Substitutions in a nanobody modelled against a DUF1127 protein

The target is a DUF1127 domain-containing protein from Rhodobacterales.

Target sequence: MAYTTDTRSAGLGQRIAALRASLADRVAKSKIYRTTFNELQALTDRDLADLGISRSMIKRIAIEASEAK

Starting nanobody, numbered sequentially along the chain: QVQLVESGGGLVQAGGSLTLSCVASGRTSRIALMGWFRQAPGKEREFVAAINWRDGSTNYADSVKGRFTISRDDAKNTVYLQMNSLKPEETAVYYCAASLLRYVFHTHSAVNYWGQGTQVTVSS

Computed backbone of the complex, before any changes:
């Protein structure tokens, strides 16, 4: 009598690991977005002007930062 | 307004060492992070090393850990990059950067002040 390994269990383990990695990536990107947005929002108008940034640009800059590789 | 001036670049043989310097001037009291990026021909600018200006903590790209050391001189508003055991693939223009942000140091972000760059050439 021979037992065969359940290949669905092995494939499931790999799929769970991929989901964890994808979720960890999303969480990391969300943290970068929030941190960048909050720090830019906390800058004075003078600091932003020195950088050439208007407050209307802050969200887009934070999105771009979160997507950088 | 912050101005950054790099120095110390040059030609060095593989396995050799160089020290880069960057002096910050102008409105420097708000700087939270300083560090170094590099750009080889045809490639995107990449992170090398950073130092938190307030607590002195450091962060390095994996490719340079153990060989490069970033340090600072608070009195001179200067950051240094000691580069040891240099490899030919580390030939690039090295840029000093400074950020007002404490926790994020972007590769090409508009939120950094940038120096003009200093050429480092590592010959085999």
């Amino acid at each position: 009598m021979a037992y065969t390994t359940d290949t669905r269990s092995a494939g499931l383990g790999q799929r769970i690991a991929a989901l964890r990695a994808s979720l960890a990536d999303r969480v990391a990107k969300s943290k970068i977005y929030r941190t960048t947005f909050n720090e830019l929002q906390a800058l004075t108008d003078r600091d932003l002007a020195d950088l050439g940034i208007s407050r209307s640009m802050i969200k887009r800059i934070a999105i771009e930062a979160s997507e950088a590789k | 307004q912050v101005q950054l001036v790099e120095s110390g670049g040059g030609l060095v043989q593989a396995g050799g060492s160089l020290t880069l310097s960057c002096v910050a001037s102008g409105r420097t009291s708000r700087i939270a992070l300083m560090g170094w990026f590099r750009q080889a021909p045809g490639k995107e600018r990449e992170f090398v090393a950073a130092i938190n200006w307030r607590d002195g903590s450091t962060n390095y790209a994996d490719s340079v850990k153990g060989r490069f050391t970033i340090s600072r001189d608070d009195a001179k508003n200067t950051v240094y990059l000691q580069m040891n055991s240099l490899k030919p693939e580390e030939t690039a223009v090295y840029y000093c950067a400074a950020s007002l942000l404490r926790y994020v140091f972007h590769t090409h972000s508009a939120v950094n002040y940038w120096g003009q760059g200093t050429q480092v050439t590592v010959s085999s």

Every structure and every change in binding described here comes from prediction, not from measurement.

The first mutant carries L101P and Y103F in the binder's CDR3 loop, and it loses to the starting design on predicted affinity. Proline restricts the backbone, and phenylalanine lacks tyrosine's hydroxyl. Neither design can be placed reliably on the target, however, so contacts cannot explain the loss. The starting design remains the current lead.

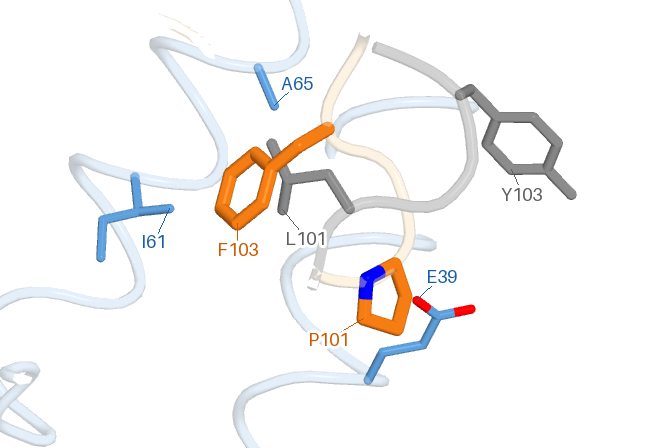
L101P and Y103F near target Glu39, Ile61 and Ala65, with the old binder laid onto the new pose, old side chains gray, new ones orange and target residues blue. Here and below, any dashes link polar atoms that lie close in one sampled model; some don't hold up in repeat predictions, and the text doesn't count them.

Relative to the current lead, L101V with V104P seems to disfavor complex formation in the model. Valine shortens the side chain at 101, while proline removes a backbone hydrogen bond donor at 104. The binding position is still uncertain, and both substitutions are dropped.

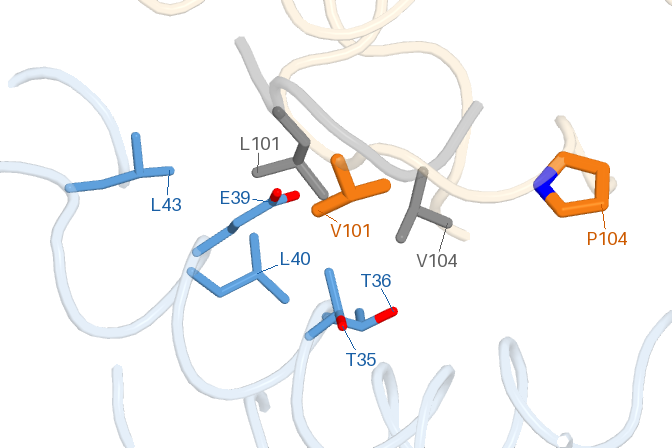
L101V and V104P with target Thr35, Thr36, Glu39, Leu40 and Leu43.

The next mutant, L101Q with A110F, is compared with the current lead, and its predicted binding is judged worse. It puts a polar amide in place of leucine and a large ring in place of alanine, again without a dependable pose. All three mutants that replace binder Leu101 have lost, though each had a second substitution.

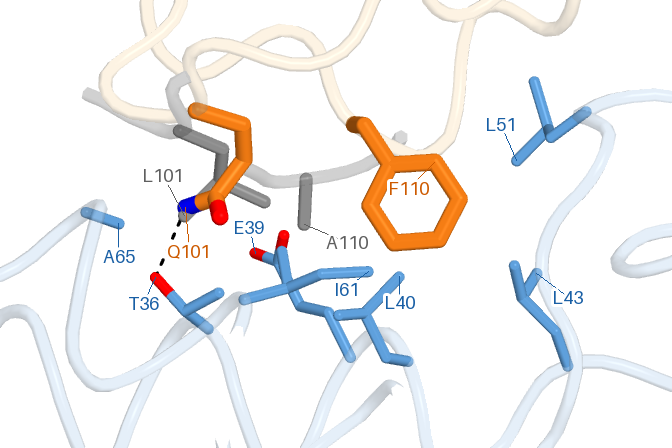
L101Q and A110F with target Glu39, Leu40, Leu43 and Ile61, the old binder laid onto the new pose.

With H108F and A110E, the complex is predicted to form less readily. These substitutions add a nonpolar ring and a negative charge to CDR3. The model still does not settle on a binding position, so the cause is unknown.

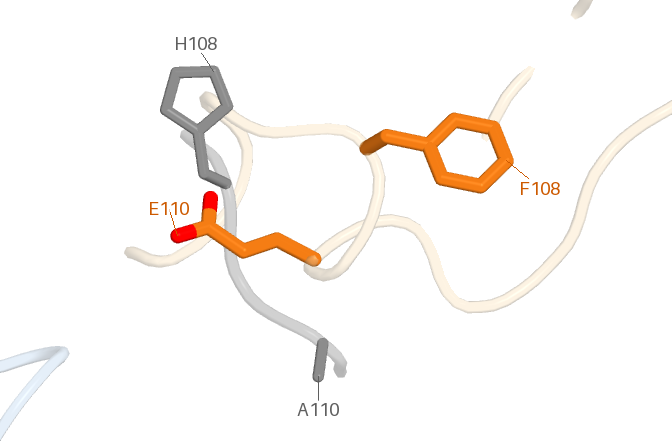
H108F and A110E, with no target residue near enough to draw.

L100N alone amounts to a predicted setback. Asparagine is close to leucine in size but polar, which suggests that binder position 100 prefers a hydrophobic side chain, although there is no trustworthy pose to confirm this.

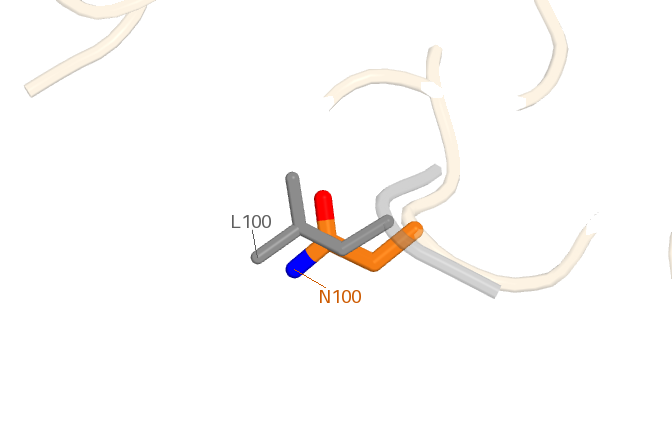
L100N, the old binder laid onto the new pose, with no target residue near enough to draw.

If A32R is made in CDR1, binding is expected to go up. The nanobody now takes a well-defined position, in which its Arg32 forms a salt bridge with Glu39 on a target helix. Alanine offers neither the reach nor the charge for this, so the new pairing plausibly helps anchor the complex. This mutant becomes the current lead.

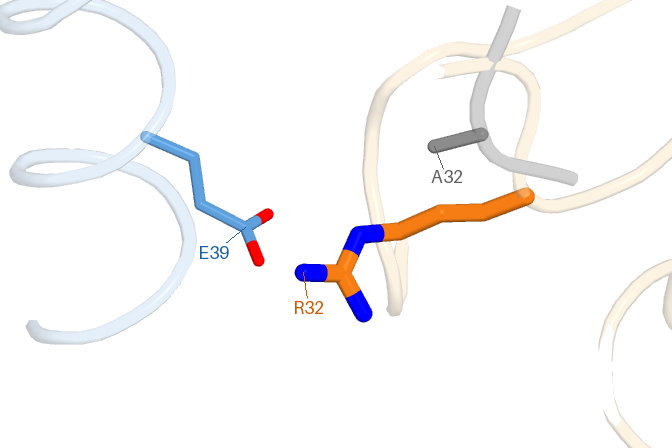
A32R with target Glu39.

Against the current lead, the Y103W mutant loses heavily on predicted affinity. Binder Tyr103 rests against target Ile32 and Thr35, whereas with tryptophan the whole pose becomes unreliable. The larger double ring may not fit this helical surface, or the lost hydroxyl may matter. Tyrosine stays.

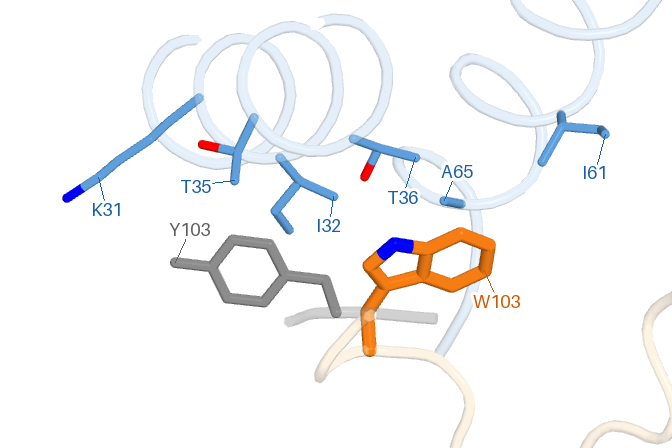
Y103W with target Lys31, Ile32, Thr35 and Thr36.

R102S together with V111L seems to favor complex formation strongly in the model. Binder Arg102 had a salt bridge and a backbone hydrogen bond to target Glu39. Serine keeps the backbone bond and replaces the salt bridge with a hydrogen bond. Binder Val111 touched target Ile61, while the longer leucine meets Ile53 in a target loop. Elsewhere, binder Arg32 now packs against Glu39, and binder His108 against target Glu64.

A small serine may relieve crowding between two arginines at one glutamate, and leucine may fill its hydrophobic site better. The gain cannot be divided between them, and both enter the current lead.

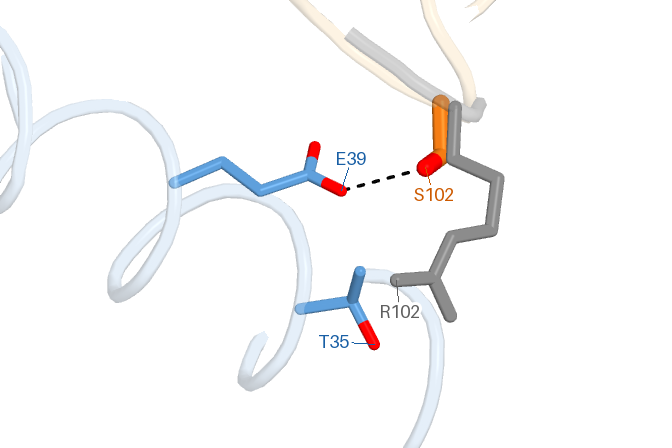
R102S with target Thr35 and Glu39.

When Y113F is weighed against the current lead, its predicted binding is judged about equivalent. Binder Tyr113 lies against target Leu51, and phenylalanine keeps that contact while also touching Asp50. The ring thus appears to matter more than the hydroxyl here. With no clear gain, tyrosine is retained.

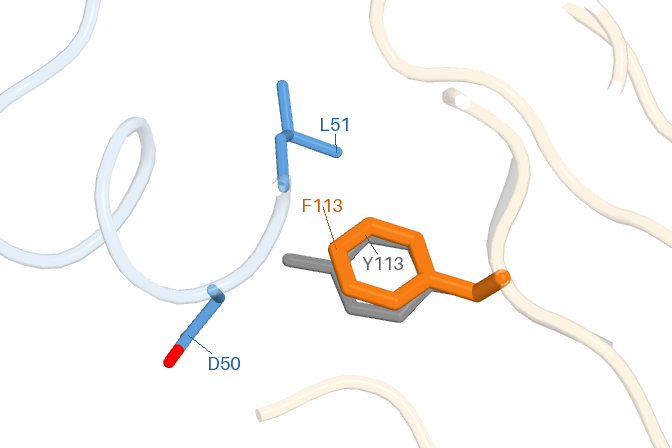
Y113F with target Asp50 and Leu51.

Upon R27Y and L111N, the modelled complex forms less readily. Binder Arg27 in CDR1 gives up its salt bridge to target Asp47, binder Leu111 gives up its contact with target Ile53, and neither replacement finds a stable partner. Binder Arg32, Thr107 and His108 also lose interactions. An uncharged ring cannot complement aspartate as arginine does, and an amide suits isoleucine poorly, so either substitution could be responsible. Neither is kept.

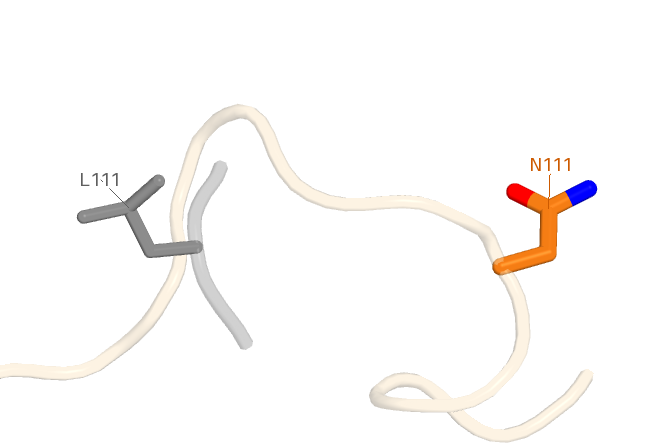
L111N, the old binder laid onto the new pose, with no target residue near enough to draw.

The pair R32V and Y103E is a predicted setback. Valine at binder position 32 makes no lasting contact, so the salt bridge and packing with target Glu39 disappear. Glu103 still touches target Ile32 and Thr35, but brings a charge to a site that held an aromatic ring. Binder Arg27 also comes close to target Arg46, a potentially repulsive pairing. Any of these could contribute, and the current lead stands.

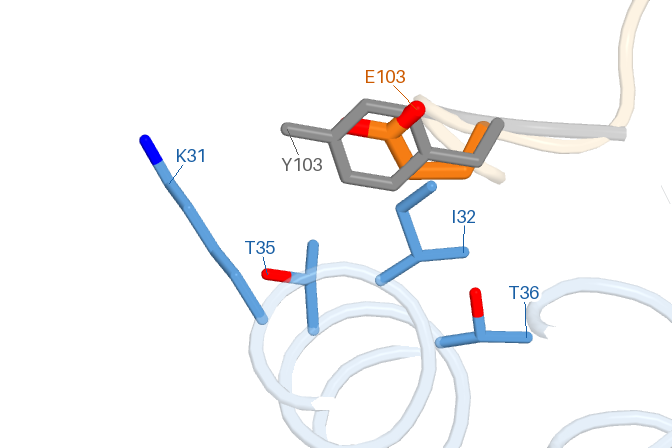
Y103E with target Lys31, Ile32, Thr35 and Thr36.

If L111W and Y113K are applied, binding is expected to fall sharply. Binder Leu111 and Tyr113 covered target Ile53 and Leu51, but neither new residue holds a contact. The nanobody shifts, bringing its Asn112 against Leu51 and breaking the salt bridges from its Arg27 to target Asp47 and its Arg32 to target Glu39. Tryptophan may be too bulky and lysine too polar for this hydrophobic patch. Both are discarded, and the mutant shows how changes in CDR3 can disturb contacts made by CDR1.

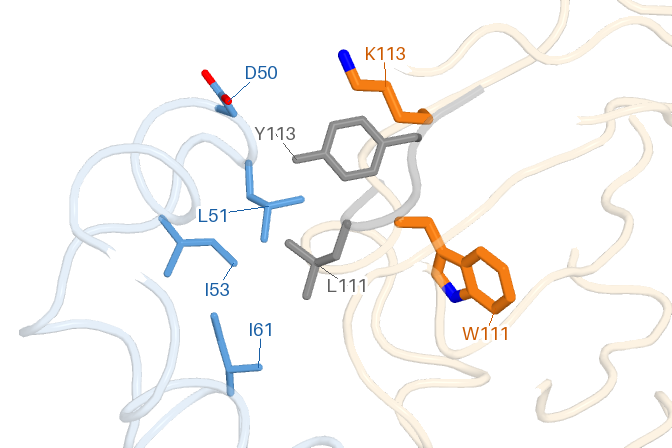
L111W and Y113K with target Asp50, Leu51, Ile53 and Ile61.

The mutant combining R32A and T107I loses to the current lead by a wide margin on predicted affinity. Binder Arg32 had engaged target Glu39, and binder Thr107 had touched target Ala68, but now no dependable pose remains. Isoleucine's part is not isolated. Still, the return of uncertainty along with Ala32 fits the idea that the arginine anchors the complex.

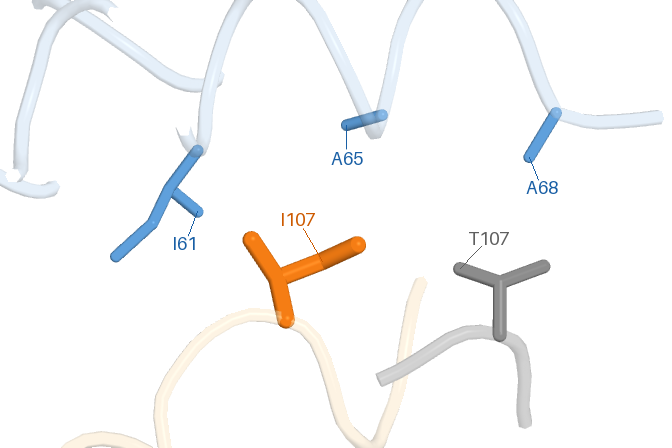
T107I with target Ile61, Ala65 and Ala68, the mutant laid onto the earlier design's pose.

Relative to the current lead, T107R with H108I seems to favor the predicted complex. Binder Thr107 touched only Ala68 near the target's C terminus, while arginine reaches Ala65 as well. Binder Ile108 keeps histidine's packing against target Glu64 and Ala65 but gives up its hydrogen bond to Glu64. Binder Arg27 again approaches target Arg46.

Arginine makes no salt bridge at 107, so its long chain may serve mainly to cover the alanines. Better nonpolar packing could outweigh the lost hydrogen bond, though neither substitution is tested alone. Both are carried into the current lead.

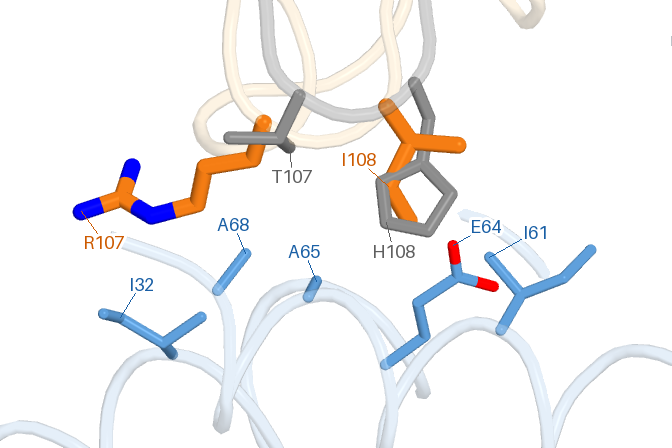
T107R and H108I with target Ile61, Glu64, Ala65 and Ala68.

A mutant bearing R32N and R107V is set against this lead, and its predicted binding is judged worse. Binder Asn32 only grazes target Glu39, where arginine had packing and a salt bridge. Binder Val107 keeps target Ala68 but loses Ala65. Both replacements are shorter and uncharged, and lost reach or charge at either site could explain the result. The arginines stay.

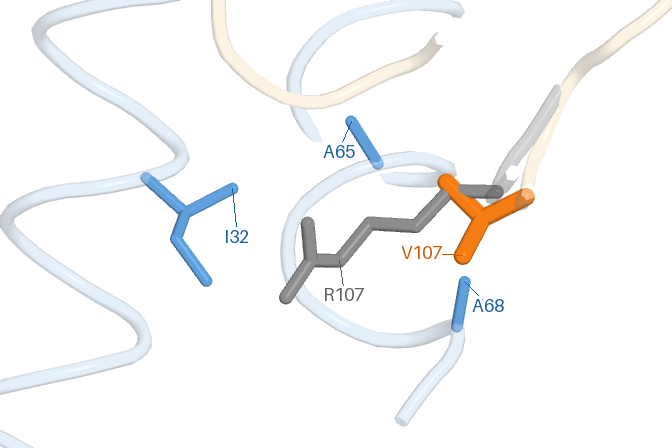
R107V with target Ile32, Ala65 and Ala68.

With R30Y in CDR1, the complex is predicted to form less readily. Binder Arg30 makes a salt bridge to target Asp47, which tyrosine hardly reaches. Binder Leu100 also loses its packing against Asp47, and binder Tyr113 its hydrogen bond to target Asp50. Since this is a single substitution, it gives good reason to think that Arg30 helps hold the nanobody against this acidic stretch, and the arginine is retained.

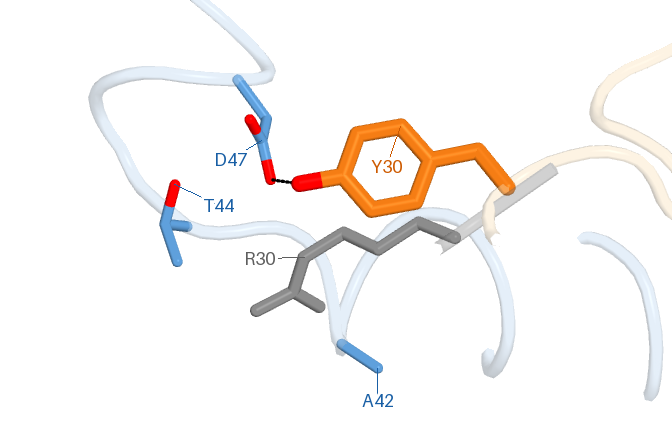
R30Y with target Ala42, Thr44 and Asp47.

Y103T with R107L amounts to a large predicted setback. Binder Thr103 keeps target Thr35 and adds a hydrogen bond to Thr36, but no longer covers target Ile32. Binder Leu107 touches only target Ala68, losing Ala65, and the binder's framework residue Gln1 leaves target Arg46. The new hydrogen bond apparently cannot make up for the lost packing, so both substitutions are dropped.

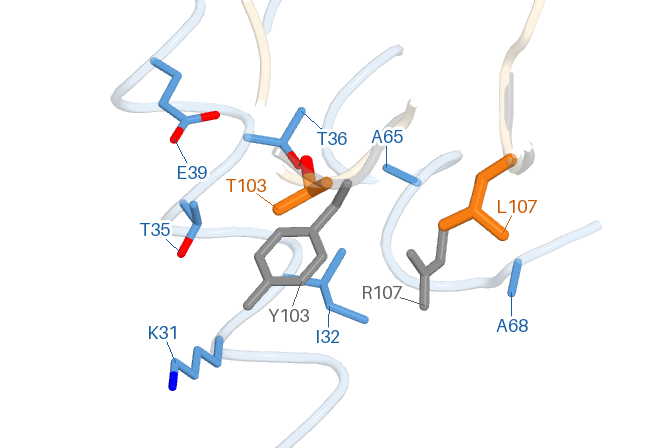
Y103T and R107L with target Ile32, Thr35, Thr36, Ala65 and Ala68.

If S102R and Y103N are introduced, binding is expected to drop steeply. Binder Ser102 had hydrogen bonded to target Glu39, and binder Tyr103 had covered target Ile32 and Thr35. The mutant cannot be placed with confidence, so its contacts offer no explanation. Earlier designs held a pose with Arg102, which casts some suspicion on the loss of tyrosine. The current lead is unchanged.

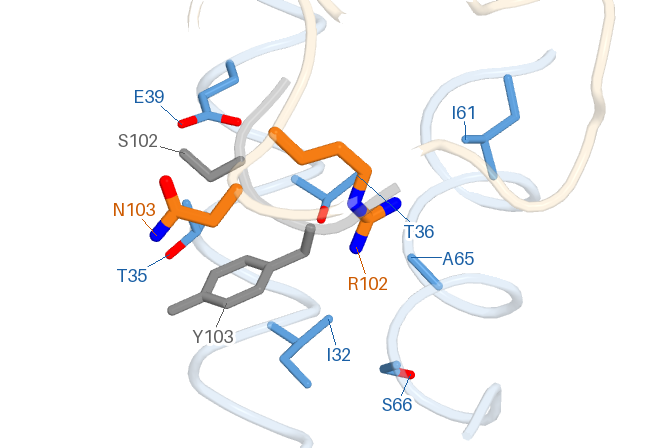
S102R and Y103N with target Ile32, Thr35, Thr36 and Glu39, the mutant laid onto the earlier design's pose.

Against the current lead, the S102R and I108F mutant loses badly on predicted affinity. Binder Arg102 keeps the backbone hydrogen bond to target Glu39 and restores the salt bridge. Binder Phe108 lies against target Ile61 and Ala65, where isoleucine met Glu64 and Ala65. Binder Arg107 moves toward target Ile32, trading its packing on Ala68 for a hydrogen bond to that residue's backbone, while binder Gln1 and Leu100 lose packing against target Arg46 and Asp47. Either larger side chain may be displacing the loop, and the extra salt bridge does not rescue the mutant.

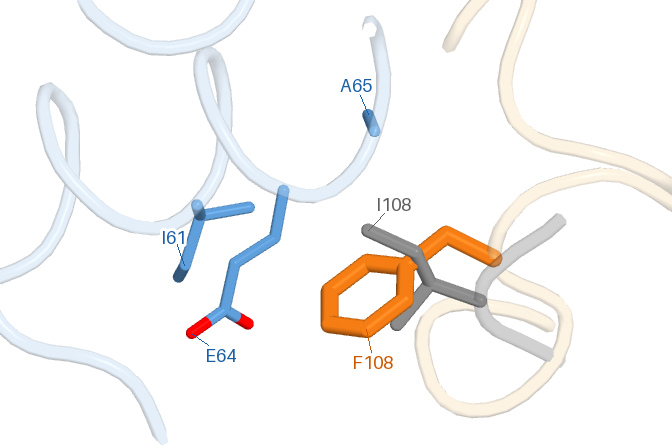
I108F with target Ile61, Glu64 and Ala65.

The best design overall is therefore the current lead, carrying A32R, R102S, T107R, H108I and V111L. It has a confidently modelled interface and is predicted to bind far better than the starting nanobody.

Final sequence: QVQLVESGGGLVQAGGSLTLSCVASGRTSRIRLMGWFRQAPGKEREFVAAINWRDGSTNYADSVKGRFTISRDDAKNTVYLQMNSLKPEETAVYYCAASLLSYVFHRISALNYWGQGTQVTVSS

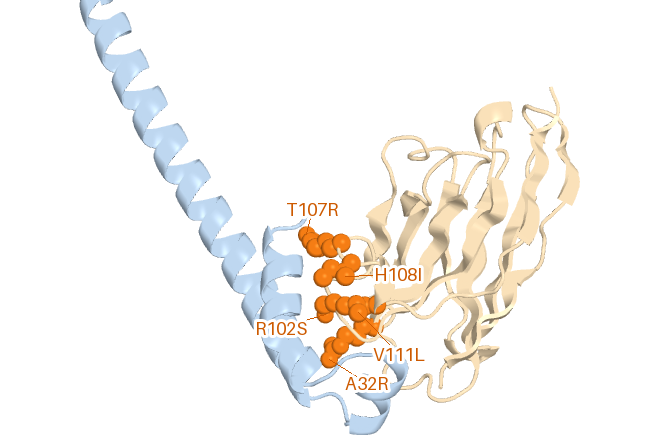
The whole final complex, with the target pale blue, the binder pale orange and side chains that differ from the start as orange spheres.

For this target, the predictions favor positive charge in CDR1 facing the acidic residues: binder Arg32 at target Glu39, and binder Arg27 and Arg30 at target Asp47. Single substitutions support Arg32 and Arg30 most directly. A small hydrogen-bonding serine at binder position 102 is preferred beside Glu39, although it was only tested alongside other changes.

The rest of the modelled interface relies largely on packing. Binder Leu100 meets target Leu43 and Asp47, Leu101 meets Glu39 and Leu40, and Tyr103 covers Ile32 and Thr35. Near the target's C terminus, the predictions favor a long arginine at binder position 107 over Ala65 and Ala68, with isoleucine at 108 against Glu64 and Ala65. Binder Leu111 suits target Ile53, and either tyrosine or phenylalanine at 113 suits target Leu51. Binder Gln1 adds contacts with target Arg46 and Asp50.

The predictions argue against removing the CDR1 arginines or replacing Tyr103, even with tryptophan. With less certainty, since most such substitutions came in pairs, they also discourage polar residues at binder positions 100, 111 and 113, bulky rings at 108 and 111, and trading away packing for an extra hydrogen bond or salt bridge.